Binding an acidic surface of a Rhizobium DUF4174 protein

The surface that the binder covers on its target, a DUF4174 domain-containing protein from Rhizobium, has two parts. A loop rich in aspartate runs into an acidic helix, and beside them lie strands where small residues surround a phenylalanine, bordered by another polar loop. The binder is a 94-residue miniprotein that meets this surface with its second and third helices. Every complex described here is a computed model, and every binding outcome is a prediction drawn from such models, not a measurement.

Target sequence: MLKSIIREIMGPAPRAPVSPDCLKPFIGSKRVLIIFADADDDRAAVQDELLRTSHLRFIEDDIEVFSIAGGGVFPLFEGSYDLDADEIRDDLEGPQPGEFGLVLLDRDGTVKLRSSEPVRPEEIIGALSSMPH

Starting binder sequence: NKKEEVKKLLKEAKSLLDILKPLVKKHQDKMKKSSKKKKKVNLEAWFEYLEEFFNLLKTKEEFEEGEIAKKIAILKLNKVISYQEFAIEYAKKQ

Co-folded model of the target and the binder:
Amino acid sequence: MLKSIIREIMGPAPRAPVSPDCLKPFIGSKRVLIIFADADDDRAAVQDELLRTSHLRFIEDDIEVFSIAGGGVFPLFEGSYDLDADEIRDDLEGPQPGEFGLVLLDRDGTVKLRSSEPVRPEEIIGALSSMPH
Amino acid sequence: NKKEEVKKLLKEAKSLLDILKPLVKKHQDKMKKSSKKKKKVNLEAWFEYLEEFFNLLKTKEEFEEGEIAKKIAILKLNKVISYQEFAIEYAKKQ
């Protein structure tokens, strides 16, 4: 009966991976949303369109958004960052080529959401609403 | 007219590839002279990927028909163009 719980809120159990070195400047200030997909992937096109309609929300919540495609890391909105695609794939356990992946990092570098399918912006933002005690 | 928009975007994406190619070549030549091995960004691999992606989209446009296929093509072309523009800006700073 763990049906809804199985929706991949798994960040607590494994030791959080060491944040990629190239993402360390964001620790303590920014959240990071990483999209893994081949550029010709229909899921990536859908995901990009969904995220662009919510650009203001992501600015308000200090969320940087990057797509990883081939050997490149491409900011979805604006910015110029010297990020390492292979380092990010390795450290965040990115999916295999041809697969889709989405990873949301909170400001402390912990994974708050991981998905193998496109995710609506409301669900992404909702994942940041950790219950205070 | 989705078909005309796809043709327009294909022309734009081709133009951006033509702009990016010499920038990548210039960067590649600089790296050979420096003999440095460590790179955070592999601009040559970026270009190869973007060129391959463009060629796939161009080929699909020649064979795929229908309004849904054209809408998907427009979304993908806008994404390729965004990546090309980012790569051009990055390459100019190198």

At the start, binder K60, K76 and K79 form salt bridges along the acidic stretch of target D40, D42 and D48. Binder Y49 and F53 rest against target A39, while binder W46, Y83 and F86 gather around target F74.

1. The mutation F to Y at position 86, in the binder's third helix, is predicted to strengthen binding. The ring still lies against target F74 and P75, and its new hydroxyl hydrogen-bonds to the backbone of target Y81. The gain probably comes from adding a polar anchor without giving up aromatic packing. This design becomes the parent sequence, the best so far and the basis for further mutations.

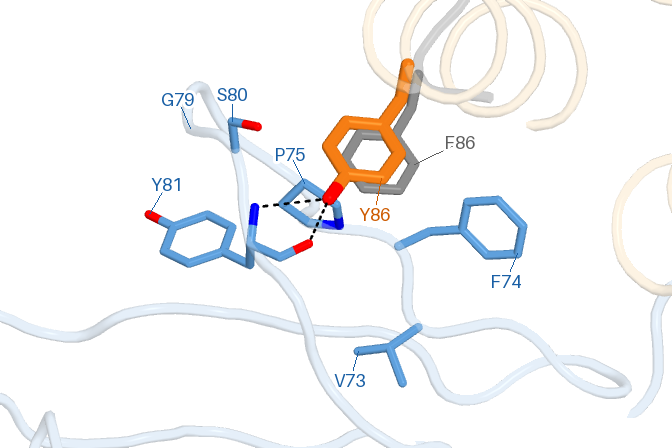
F to Y at binder position 86 near target F74, P75 and Y81, with the old side chain gray, the new one orange and target residues blue. Here and below, any dashes link polar atoms that lie close in one sampled model; the text counts only contacts that most of the models share.

2. With V to H at position 41, in a binder loop, the design comes out behind in the prediction. Valine only grazes target D82 and L83, and histidine finds no lasting partner. Hydrogen bonds disappear elsewhere, from binder W46 to the backbone of target G71 and from binder Y90 to target D82, suggesting that the loop influences how the nearby helices sit.

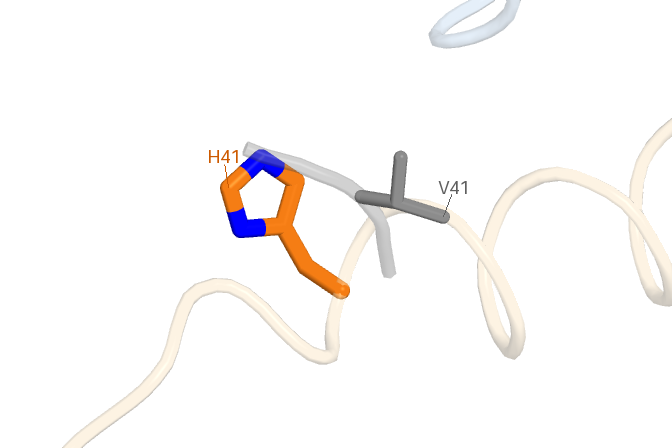
V to H at binder position 41, with the old binder overlaid on the new pose and no target residue near enough to draw.

3. Combining K to L at position 79 with Y to E at position 83, both in the third helix, is expected to hurt greatly. In the parent sequence, K79 pairs with target D48, while Y83 hydrogen-bonds to target S67 and leans on target F74. The variant cannot be placed reliably on the target. Removing a positive charge and adding a negative one plausibly suits this acidic surface poorly, although the mutations' effects cannot be separated.

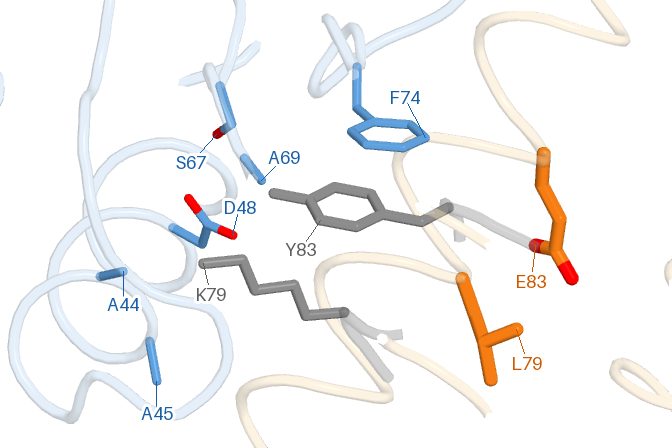
K to L at binder position 79 and Y to E at position 83, overlaid on the parent pose near target D48, S67 and F74.

4. Changing Y to F at position 83 is predicted to weaken binding. The ring still touches target S67 and F74, but it cannot hydrogen-bond to the serine, and binder Y86 loses contact with target F74. The hydroxyl appears to help hold this aromatic cluster in register.

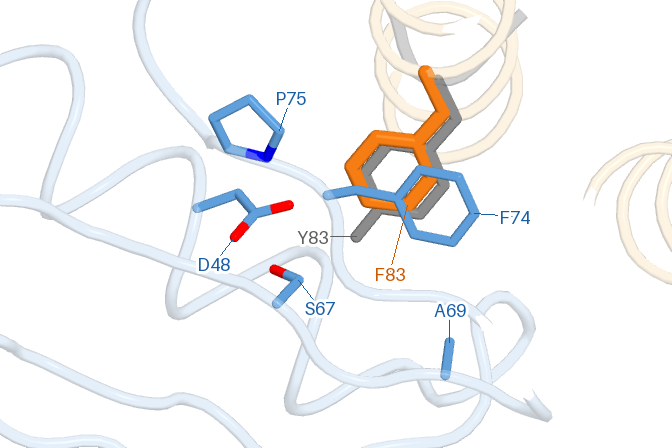
Y to F at binder position 83, beside target S67, A69 and F74.

5. The design with K to R at position 76, in the third helix, falls behind the parent sequence in the prediction. Lysine forms salt bridges with target D40 and D42, hydrogen-bonds to the D40 backbone and touches target A45. Arginine retains only the bridge to D42. Since the charge is unchanged, the compact ammonium group probably fits this loop better than a broad guanidinium.

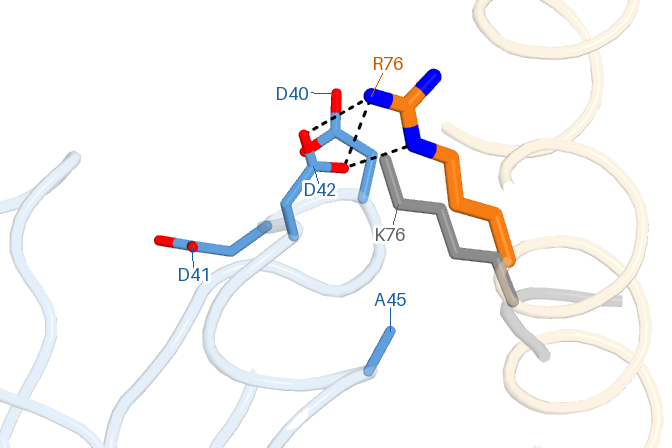
K to R at binder position 76, facing target D40, D42 and A45.

6. Mutating I to K at position 72, in the third helix, leaves predicted binding about the same. A glancing contact with target D42 becomes packing and a salt bridge. Elsewhere, binder V41 settles against target D82, while binder Y86 loses its contact with target F74. These changes may offset one another, and the parent sequence keeps isoleucine.

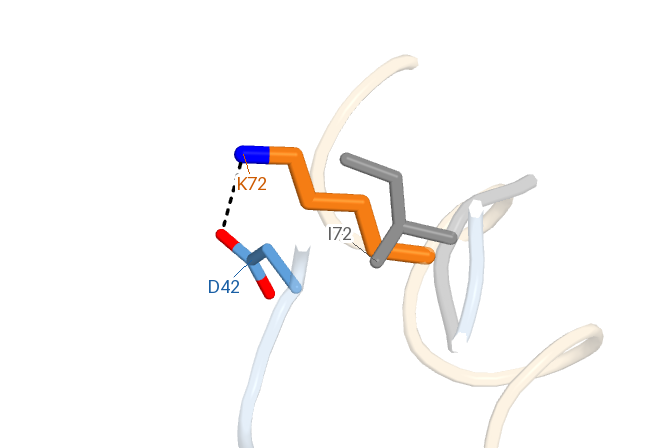
I to K at binder position 72, next to target D42.

7. Together, F to Y at position 53 in the second helix and Y to R at position 83 are predicted to weaken binding sharply. The parent's F53 covers target A39 and D40, and its Y83 engages target S67 and F74. No dependable arrangement emerges for the variant. Loss of the tyrosine at position 83 is a plausible cause, given design 4, but either mutation could contribute.

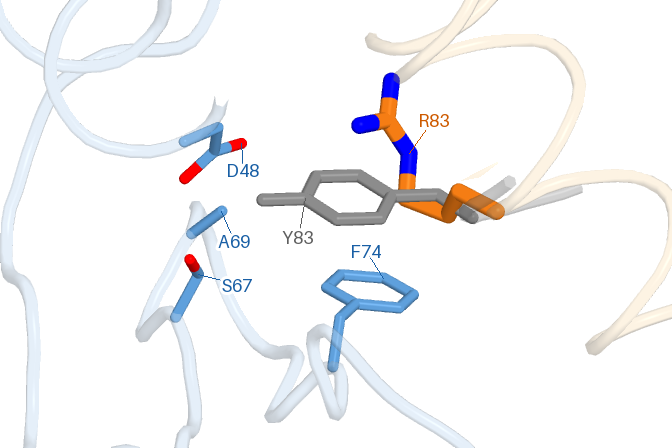
Y to R at binder position 83, overlaid on the parent pose near target D48, S67 and F74.

8. The mutation L to F at position 75, in the third helix, puts the design far behind in the prediction. Leucine rests against E49 on the target helix, whereas the phenylalanine variant has no well-defined placement. A larger, rigid ring may not fit where the helices meet.

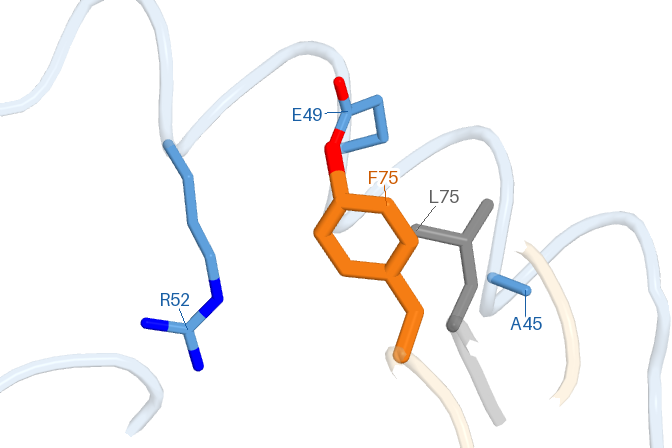
L to F at binder position 75, near target A45, E49 and R52.

9. Reversing a charge, with K to D at position 76, is expected to hurt severely. The lysine's contacts with target D40, D42 and A45 vanish, and the binder adopts a different pose in which the aspartate pairs with target R52. Repulsion from the acidic loop probably disfavors the original arrangement.

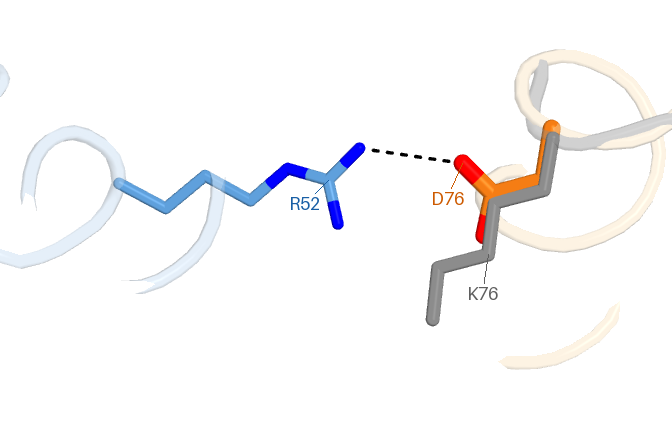
K to D at binder position 76 near target R52, with the old binder overlaid on the new pose.

10. With K to T at position 79, the design comes out roughly level in the prediction. The salt bridge to target D48 is lost, and the short, polar threonine only brushes that residue. The bridge therefore seems dispensable in this setting. The mutation is not carried forward.

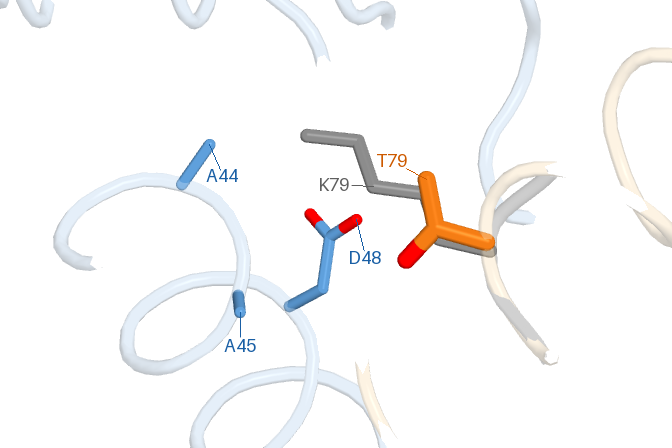
K to T at binder position 79, beside target A44, A45 and D48.

11. Changing W to E at position 46, in the second helix, is predicted to weaken binding greatly. Tryptophan lies over target G72 and F74 and hydrogen-bonds to the backbone of target G71. With glutamate, the binder's position becomes uncertain. Glycines leave the backbone accessible to a flat ring, and glutamate presumably replaces neither the indole's broad face nor its hydrogen-bond donor.

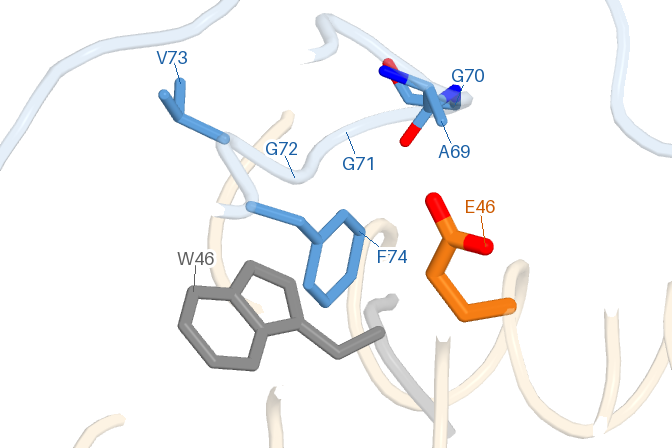
W to E at binder position 46, overlaid on the parent pose near target G71, G72 and F74.

12. A design carrying K to H at position 76 and K to M at position 79 comes out far behind in the prediction. The parent's lysines pair with target D40, D42 and D48, but the variant yields no trustworthy complex. Histidine is mostly uncharged at neutral pH and methionine is nonpolar, so either could be a poor partner for these carboxylates.

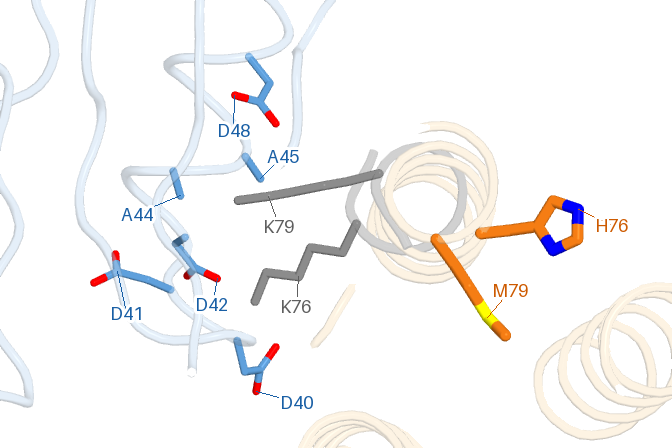
K to H at binder position 76 and K to M at position 79, overlaid on the parent pose near target D40, D42 and D48.

13. On its own, K to M at position 79 is expected to hurt greatly. The lysine that pairs with target D48 in the parent sequence is gone, and again the binder finds no convincing placement, so this mutation could by itself account for design 12. Because threonine is tolerated, lost charge is an incomplete explanation. More likely, a long nonpolar chain is unfavorable beside the carboxylate.

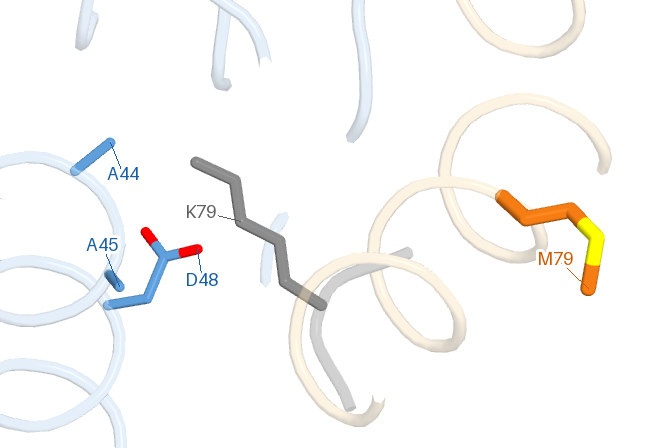
K to M at binder position 79, overlaid on the parent pose near target A44, A45 and D48.

14. Pairing A to Q at position 45, in the second helix, with K to R at position 79 is predicted to strengthen binding. Neither residue at binder position 45 makes a persistent target contact. Arginine keeps the salt bridge to target D48, adds packing against target A39 and A44, and hydrogen-bonds to the A39 backbone. Its guanidinium can serve several acceptors at once, making it the likelier source of the gain, though it is not tested alone. Both mutations join Y86 in the parent sequence.

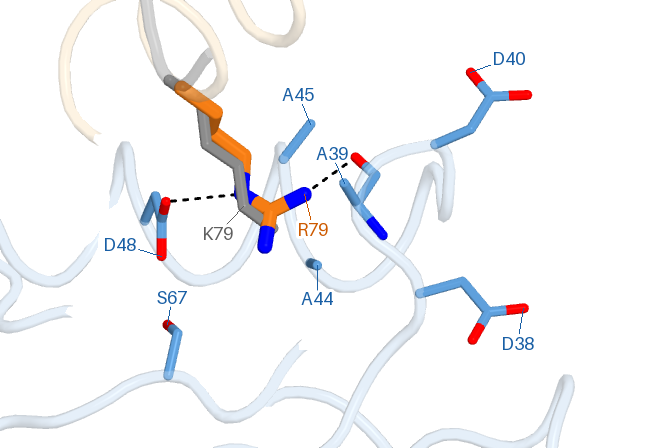
K to R at binder position 79, among target A39, A44, D48 and S67.

15. The second-helix mutations Y to I at position 49 and F to R at position 53 are together expected to make little difference. Isoleucine keeps the contact with target G70 but loses target A69. Arginine still covers target A39 and D40 and adds salt bridges to target D38 and D40. Binder I72 and V80 gain packing on target D42 and A39 respectively, while target D40 loses its salt bridge with binder K60 and its backbone hydrogen bond with binder K76. Gains and losses may cancel, and the parent sequence stands.

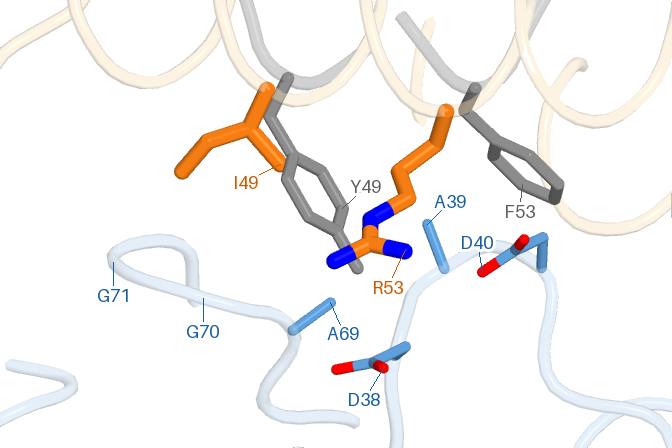
Y to I at binder position 49 and F to R at position 53, near target D38, A39, D40, A69 and G70.

16. With F to T at position 53, the design comes out far ahead in the prediction. Threonine touches target A39 and D40 just as phenylalanine does, so its own contacts do not explain the gain. Elsewhere, binder I72 meets target D42, binder V80 meets target A39, and binder R79 hydrogen-bonds to target S67. Target D40 again loses the salt bridge from binder K60 and the backbone hydrogen bond from binder K76, and binder Y83 loses packing against target S67. A smaller side chain may let the helices settle more favorably around the loop. The mutation is kept.

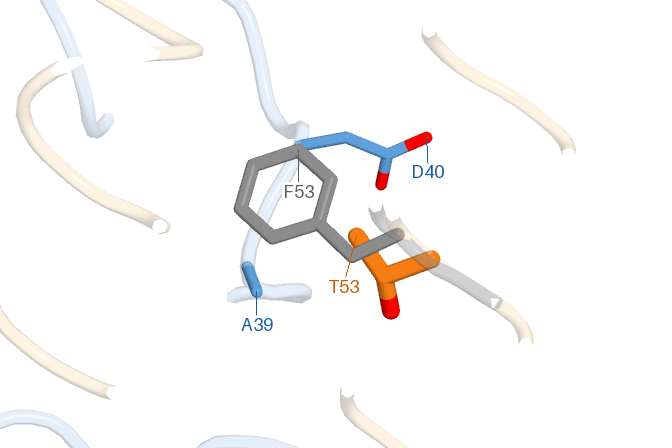
F to T at binder position 53, beside target A39 and D40.

Design 16 is the best overall, with a confidently modeled interface and much stronger predicted binding than the start. It carries A to Q at position 45, F to T at position 53, K to R at position 79 and F to Y at position 86.

Final binder sequence: NKKEEVKKLLKEAKSLLDILKPLVKKHQDKMKKSSKKKKKVNLEQWFEYLEETFNLLKTKEEFEEGEIAKKIAILKLNRVISYQEYAIEYAKKQ

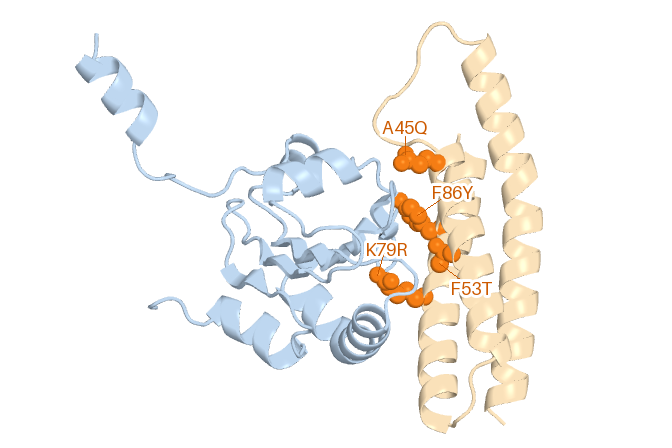
The whole final complex, with the target pale blue, the binder pale orange and side chains that differ from the start as orange spheres.

For this target, the predictions favor aromatic residues that also hydrogen-bond around target F74: binder W46 to the backbone of target G71, binder Y83 to target S67, and binder Y86 to the backbone of target Y81. Along the acidic loop and helix, they favor a binder with lysine at position 76, leucine at 75, a small threonine at 53 and a polar residue at 79, where the best design has arginine. They disfavor methionine at binder position 79, phenylalanine at 75 or 83, histidine at 41, arginine at 76, and acidic residues at 46 or 76. Extra salt bridges bring no assured predicted gain, so a positive charge seems most useful where its side chain also fits the surrounding backbone.